Scientist: The target is a response regulatory domain-containing protein from Candidatus Berkelbacteria, possibly a single domain of it: MSSHTVLIVEDNEELRHLYKEEFSHNNFEVLEAEDGDVAVTSAVTNAPDAIILDLMLPRQGGIRVLRVLRTLPETKHLPIVILTALPNPEYREQTIDKVQGYFLKTEIRPKDLVAKIREIIDERQ

The starting binder is a nanobody of 121 residues: QVQLVESGGGSVQAGGSLRLSCAASGVTLSETDMGWFRQAPGKQREFVAAILAGRGPTYYADSVKGRFTITRDNAKNTMYLQMDSLKPEDTAVYYCNALNSWSLSPDADYWGQGTQVTVSS

Computed backbone of the complex, before any changes:
Amino acid sequence: MSSHTVLIVEDNEELRHLYKEEFSHNNFEVLEAEDGDVAVTSAVTNAPDAIILDLMLPRQGGIRVLRVLRTLPETKHLPIVILTALPNPEYREQTIDKVQGYFLKTEIRPKDLVAKIREIIDERQ
Amino acid sequence: QVQLVESGGGSVQAGGSLRLSCAASGVTLSETDMGWFRQAPGKQREFVAAILAGRGPTYYADSVKGRFTITRDNAKNTMYLQMDSLKPEDTAVYYCNALNSWSLSPDADYWGQGTQVTVSS
Repeated sequence: MSSHTVLIVEDNEELRHLYKEEFSHNNFEVLEAEDGDVAVTSAVTNAPDAIILDLMLPRQGGIRVLRVLRTLPETKHLPIVILTALPNPEYREQTIDKVQGYFLKTEIRPKDLVAKIREIIDERQ
Repeated sequence: QVQLVESGGGSVQAGGSLRLSCAASGVTLSETDMGWFRQAPGKQREFVAAILAGRGPTYYADSVKGRFTITRDNAKNTMYLQMDSLKPEDTAVYYCNALNSWSLSPDADYWGQGTQVTVSS
């Protein structure tokens, strides 16, 4: 059974490692990005099966990353799921049509996120 | 206030070259994700090339890879698109674009007025 690849974009090292361990345990190959520039480069280079994007990157970087990824031909169709710490209705309204999922970190457990990501990947195949 | 002004368009025979310029004011190009888009008559505007803020990694549409080169001159605050080996299919109005990192709407981006490129066979 071939594994899927997920890119986790999160600047908090401890939280990034938490998600990495959960996805790795569930047979994902995990790519990490701590900032927006790394995220874009990795997405173009590796073409992951899904991207988990924190909107709360420094300097409004999460919206920037989403904007760039949806512009570039290599990445504009990749599944993206937002995972963010705080509710922001304006960000939700702006992004919901551009992503395959929108979750609050406080409301989704890591293992449930893994299940949702696998569901999204499977639906697109 | 952001202003982007394209220049360098014109008519050229297939196989020829053109260099487009996008002079910017109100943004610093080294700190802004920039790109070129084009629109042929009756078609949707399509991505051509991008140069990102900071280190300036570049990305190209498959249809132009190896023929077009995007560059940036930070001292002149000007972006360029060198177009070599031009084909009739490259005929379009070319727009420079500065991405607005505060919004996902293309209407919130900054766009130039466009410059016409016509490639005859």

Where does the nanobody sit?

Colleague: On a mostly helical face of the target, where Val40, Val44, Val68 and Leu72 offer hydrophobic surface next to Arg64 and Arg67. Numbering runs sequentially along each chain, without an antibody scheme. The structures and binding changes all come from computation, and none is an experimental observation.

The binder's CDR2 covers the hydrophobic patch, with Leu52 against target Val68 and Tyr59 against target Val40, Val44 and Leu72. In CDR3, Leu99 rests on target Arg67, Ser101 on target Arg64, and Leu104 on target Leu66, Arg67, Gln94 and Thr95. Salt bridges join binder Asp33 to target Arg64, binder Asp109 to target Arg67, and binder Lys65 to target Glu74. Phe47, in the binder's framework, lies over target Thr71, Leu72 and Pro73.

Scientist: With that design as the reference, what does Ser105→Asn in the binder's CDR3 do?

Colleague: It is predicted to improve binding. The serine only grazes target Arg67, and so does the asparagine, so the contacts don't explain the gain. Asparagine might suit the local shape of the loop, but that is a guess. This candidate becomes the reference.

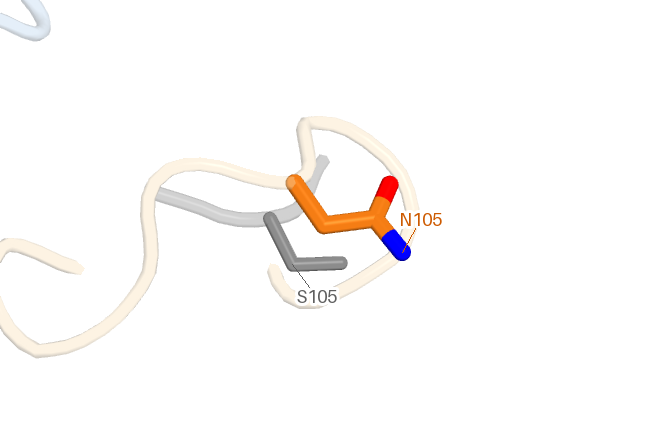
Binder edit Ser105→Asn, with the old side chain gray and the new one orange; target residues are blue in close-ups, though none is near enough to be drawn here. Only one of the repeated predictions is pictured each time, with dashes for its possible hydrogen bonds; the text follows the consensus of the predictions, so the two can differ.

Scientist: What about Tyr59→Leu, in CDR2?

Colleague: That candidate ranks far worse. The tyrosine spreads across target Val40, Val44 and Leu72, whereas with leucine the binder has no reliably predicted placement. Leucine is hydrophobic but shorter and lacks the flat ring, so I infer that this patch needs a particular shape as well as a greasy partner. Tyr59 stays.

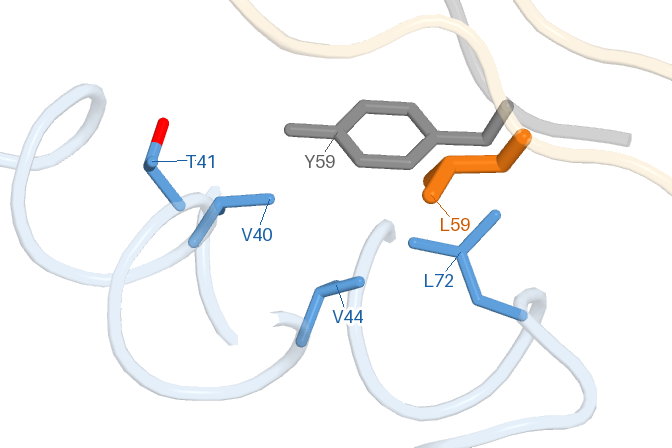
Binder edit Tyr59→Leu, with target Val40, Thr41, Val44 and Leu72.

Scientist: Binder Ser101 lies against target Arg64. How does Ser101→Glu fare?

Colleague: It is a poorer predicted binder. An acid beside an arginine might suggest a salt bridge, but none appears. The serine's close contact with target Arg64 gives way to glancing ones with target Arg59, Gln60, Ile63 and Arg64. Glutamate may be too long to settle here, and shielding its charge from water without a good partner would be costly. The reference keeps its serine.

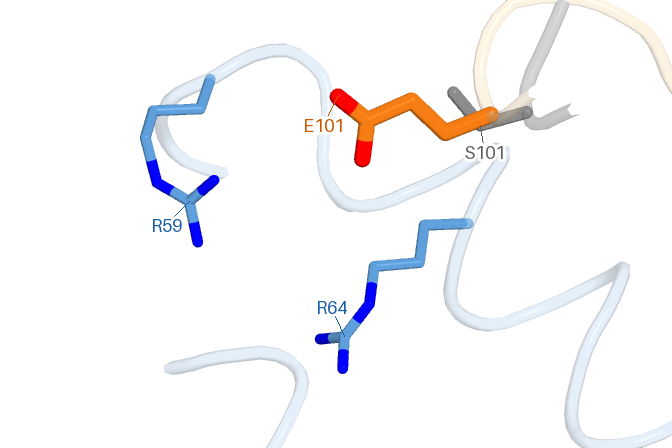
Binder edit Ser101→Glu, with target Arg59 and Arg64.

Scientist: And Ser101→Pro at the same position?

Colleague: Proline is predicted to be advantageous. It sits against target Arg64 as the serine does, and elsewhere a backbone hydrogen bond appears between binder Glu31 and target Gln60. Proline is compact and restricts the backbone, so it may hold CDR3 in a suitable shape while keeping the contact that glutamate loosens. The reference now carries both Pro101 and Asn105.

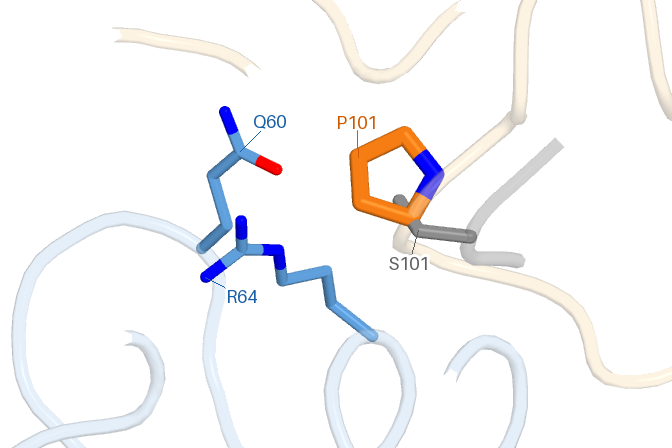
Binder edit Ser101→Pro, with target Gln60 and Arg64.

Scientist: Further along CDR3, what comes of Leu104→His?

Colleague: It is predicted to impair binding severely. In the current reference, the leucine nestles among target Ile63, Leu66, Arg67, Gln94, Thr95 and Lys98, with a backbone hydrogen bond to Gln94. Histidine keeps only the packing against Gln94, and the bond between binder Glu31 and target Gln60 also goes. A flat, polar ring is probably a poor match for a recess lined by hydrophobic residues and the carbon stems of long side chains. Leu104 is retained.

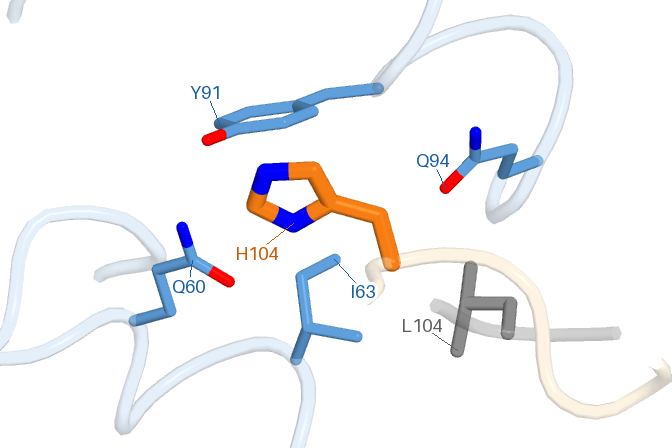
Binder edit Leu104→His, with the old binder laid onto the new pose and target Gln60, Ile63, Tyr91 and Gln94 drawn.

Scientist: How does Leu104→Trp compare with the reference?

Colleague: It ranks worse, though by less than histidine. Tryptophan keeps contact with target Leu66, Arg67 and Lys98 and reaches target Arg70, but gives up target Ile63, Gln94 and Thr95. The backbone hydrogen bond moves from target Gln94 to target Arg67, which also gains one with binder Asn100. My reading is that the large ring supplies some hydrophobic contact but cannot sit where the branched leucine does. The leucine stays.

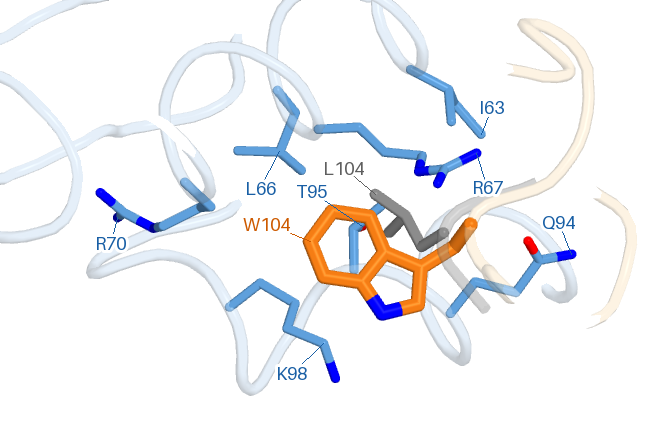
Binder edit Leu104→Trp, with target Ile63, Leu66, Arg67, Arg70, Gln94, Thr95 and Lys98.

Scientist: What happens with Pro106→Tyr, in the same loop?

Colleague: Predicted binding is impaired. The proline only brushes target Arg67, while tyrosine lies against it and makes a hydrogen bond to target Thr71. The link between binder Glu31 and target Gln60 is lost. Since local contact increases and the candidate still falls behind, proline may matter more for shaping the loop than for touching the target. The edit is not carried forward.

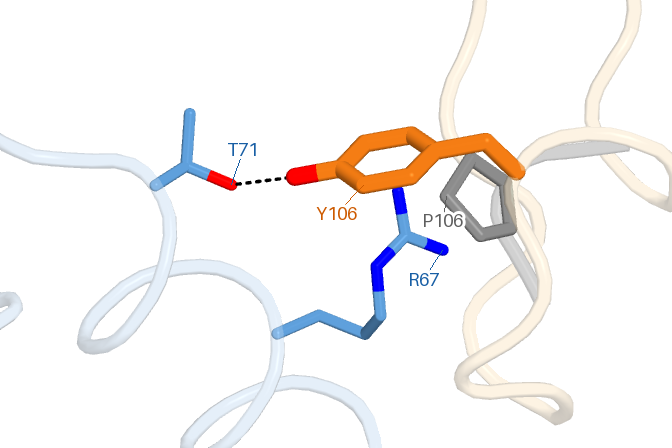
Binder edit Pro106→Tyr, with target Arg67 and Thr71.

Scientist: What is the prediction for Leu99→Val, near the start of CDR3?

Colleague: It is a much poorer predicted binder. Leucine presses against target Arg67, and valine hardly reaches it. An arginine has a nonpolar stem beneath its charged tip, and a leucine can cover that surface. Valine is one carbon shorter and branches closer to the backbone, so it plausibly leaves a gap. The reference holds on to Leu99.

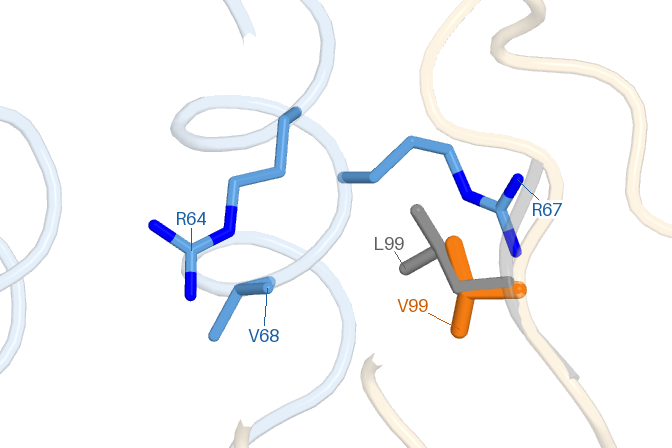
Binder edit Leu99→Val, with target Arg64, Arg67 and Val68.

Scientist: Back in CDR2, what does Leu52→Asp do?

Colleague: It is predicted to be highly damaging. The leucine rests on target Val68. With aspartate, the binder adopts a different pose, in which the new side chain forms salt bridges with target Arg67 and Lys98. Those bridges belong to another arrangement, so they don't add to the original interface. A charge is probably unwelcome against the valine, and the edit is dropped.

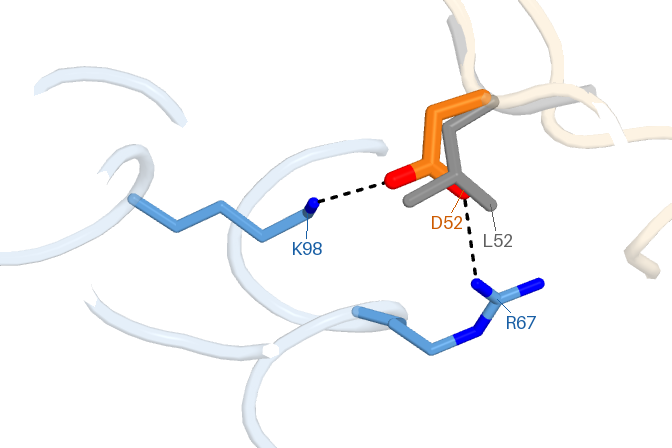
Binder edit Leu52→Asp, with the old binder laid onto the new pose and target Arg67 and Lys98 drawn.

Scientist: How about Tyr59→Lys?

Colleague: Lysine ranks far worse than the reference. It still lies against target Val44 and Leu72, but loses the tyrosine's contact with target Val40. The salt bridge from binder Lys65 to target Glu74 disappears too. A slender, flexible chain seems unable to cover the patch as the ring does, and it brings a charge close to hydrophobic surface. Tyrosine remains in place.

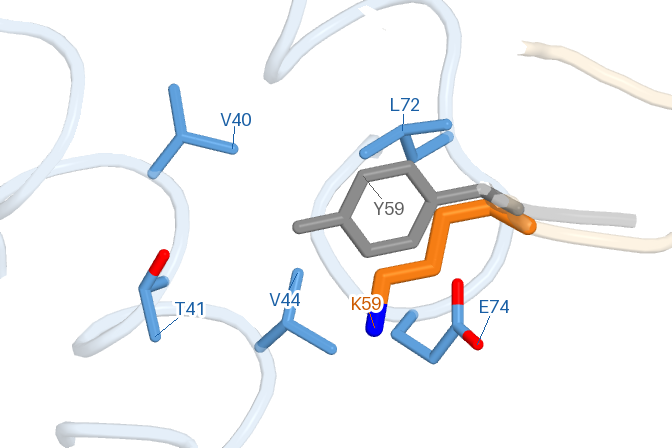
Binder edit Tyr59→Lys, with target Val40, Thr41, Val44, Leu72 and Glu74.

Scientist: And Ser103→Lys, in CDR3?

Colleague: It is predicted to be tolerated, ranking about level with the reference. Both serine and lysine make a backbone hydrogen bond to target Arg67, which suggests that the side chain matters little here. Binder Asn100 and Leu104 gain backbone hydrogen bonds to that arginine, while the one between binder Glu31 and target Gln60 is lost. With no net advantage, the reference keeps Ser103.

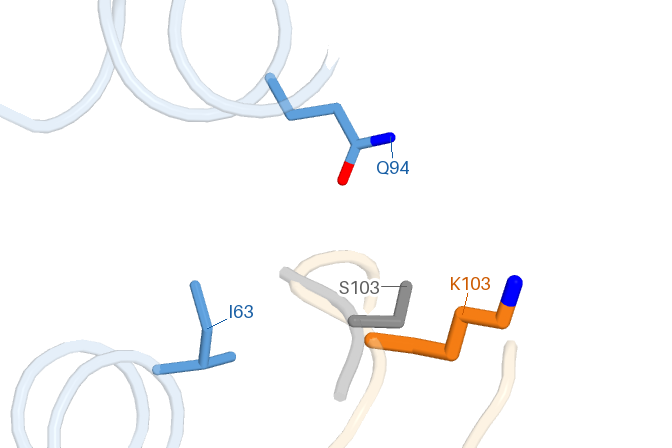
Binder edit Ser103→Lys, with target Ile63 and Gln94.

Scientist: What does the binder make of Leu52→Lys?

Colleague: Its predicted binding is greatly impaired. Where leucine gives a defined contact with target Val68, lysine leaves the complex without a dependable pose, so I can't assign it new contacts. Charges of both signs fare badly at this position, which points to a need for a nonpolar side chain against the valine. Leu52 is kept.

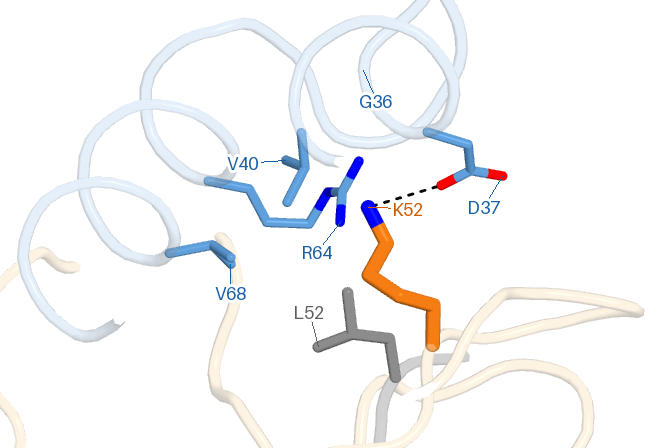
Binder edit Leu52→Lys, with target Gly36, Asp37, Val40, Arg64 and Val68.

Scientist: Where does Pro106→Trp land?

Colleague: It ranks worse. Tryptophan turns the proline's faint contact with target Arg67 into a close one, and binder Asn100 gains a backbone hydrogen bond to the same residue. As with tyrosine, the added contact doesn't account for the outcome. Both results fit the idea that proline's backbone constraint is worth more than an aromatic ring here, although bulk could also be the problem. Pro106 stays.

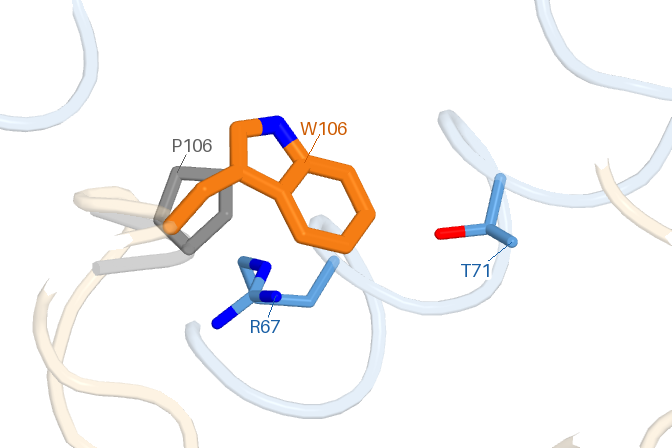
Binder edit Pro106→Trp, with target Arg67 and Thr71.

Scientist: What is the outcome of Tyr59→Trp?

Colleague: It gives a far poorer predicted binder. The tyrosine's fit over target Val40, Val44 and Leu72 is replaced by an uncertain placement of the whole nanobody. Being aromatic is apparently not enough. Taken with leucine and lysine, this suggests that the patch suits tyrosine's size and shape, though a role for its hydroxyl can't be excluded. The reference is unchanged.

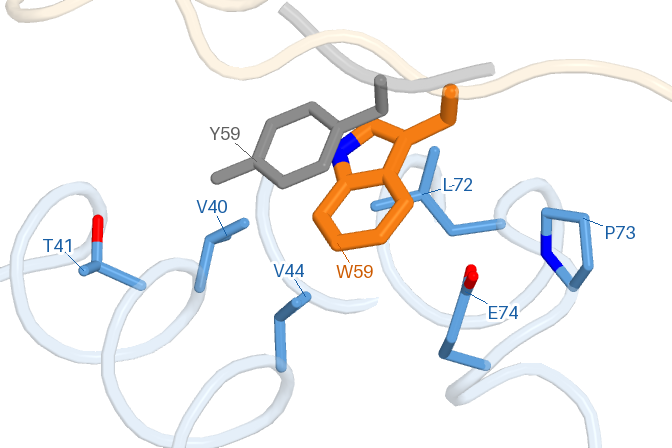
Binder edit Tyr59→Trp, with target Val40, Thr41, Val44, Leu72, Pro73 and Glu74.

Scientist: In CDR1, what does Glu31→Thr change?

Colleague: Predicted binding is essentially unchanged. The glutamate has its backbone hydrogen bond to target Gln60, and threonine makes no consistent contact with the target. That bond therefore looks dispensable, and is unlikely by itself to explain the gain with Pro101 or the losses in other candidates that lack it. Glu31 remains in the reference.

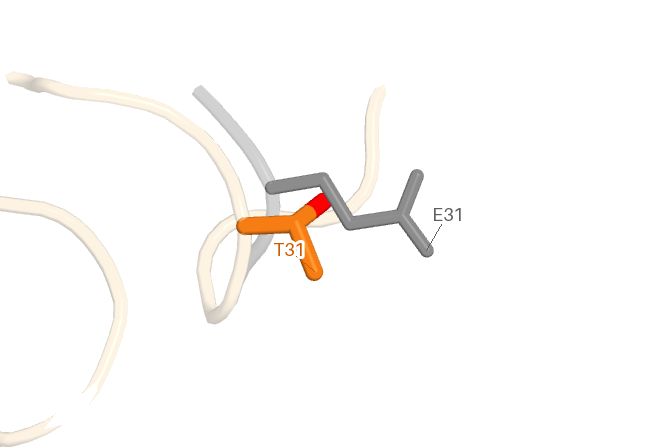
Binder edit Glu31→Thr, with no target residue near enough to be drawn.

Scientist: And Asp109→Tyr, in CDR3?

Colleague: That edit is predicted to be very damaging. Aspartate forms a salt bridge with target Arg67, and with tyrosine no trustworthy pose emerges. The edit removes the charge and adds bulk at once, so the two effects can't be separated. A likely explanation is that the acid holds the arginine where binder Leu99 and Leu104 can lie against it. Asp109 stays.

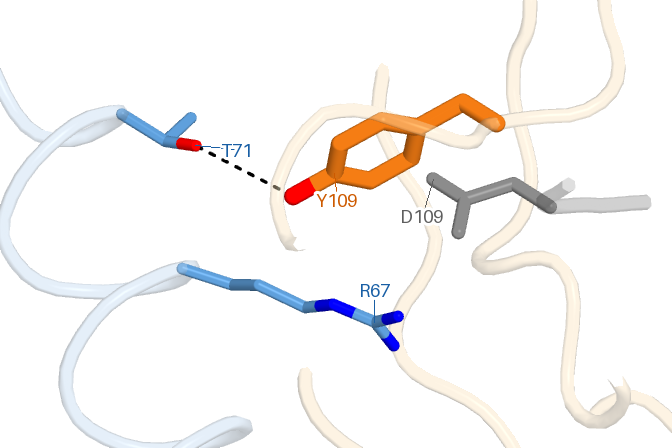
Binder edit Asp109→Tyr, with target Arg67 and Thr71.

Scientist: Which design comes out best overall?

Colleague: The one with Ser101→Pro + Ser105→Asn. It ranks far better than the start, although its predicted interface is only moderately confident. Its sequence is: QVQLVESGGGSVQAGGSLRLSCAASGVTLSETDMGWFRQAPGKQREFVAAILAGRGPTYYADSVKGRFTITRDNAKNTMYLQMDSLKPEDTAVYYCNALNPWSLNPDADYWGQGTQVTVSS

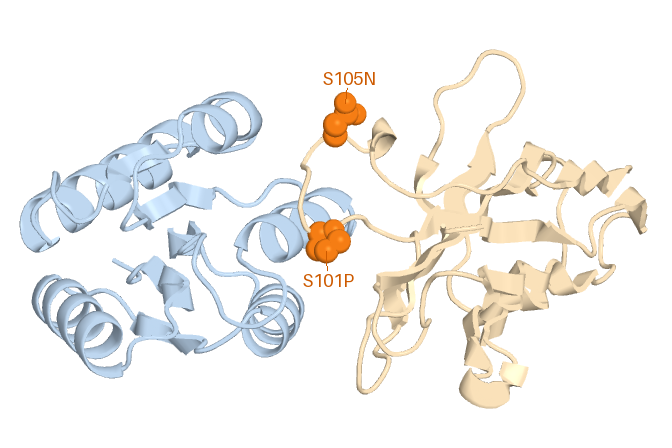
The whole final complex, with the target pale blue, the binder pale orange, and binder Pro101 and Asn105 as orange spheres.

Scientist: So what does this target want from a binder?

Colleague: The predictions favor closely fitted hydrophobic side chains: binder Tyr59 over target Val40, Val44 and Leu72, binder Leu52 on target Val68, and binder Leu104 in the recess between target Ile63, Leu66, Gln94 and Thr95. Target Arg67 appears central, and is best served by Leu99 alongside it and the charge of Asp109. Elsewhere in CDR3, they favor compact Pro101 against target Arg64, Asn105 and the original Pro106, while binder positions 31 and 103 show some freedom.

The salt bridges from binder Asp33 and Lys65, and the contacts of framework Phe37 and Phe47 around target Thr71, complete the modelled interface, but no edit tests them directly. The predictions argue against charges on the hydrophobic patch, a shorter side chain at binder position 99, glutamate at 101, rings at 104, and bulky aromatics at 106 or 109. An extra hydrogen bond or salt bridge is not enough to expect better binding if it disturbs that fit.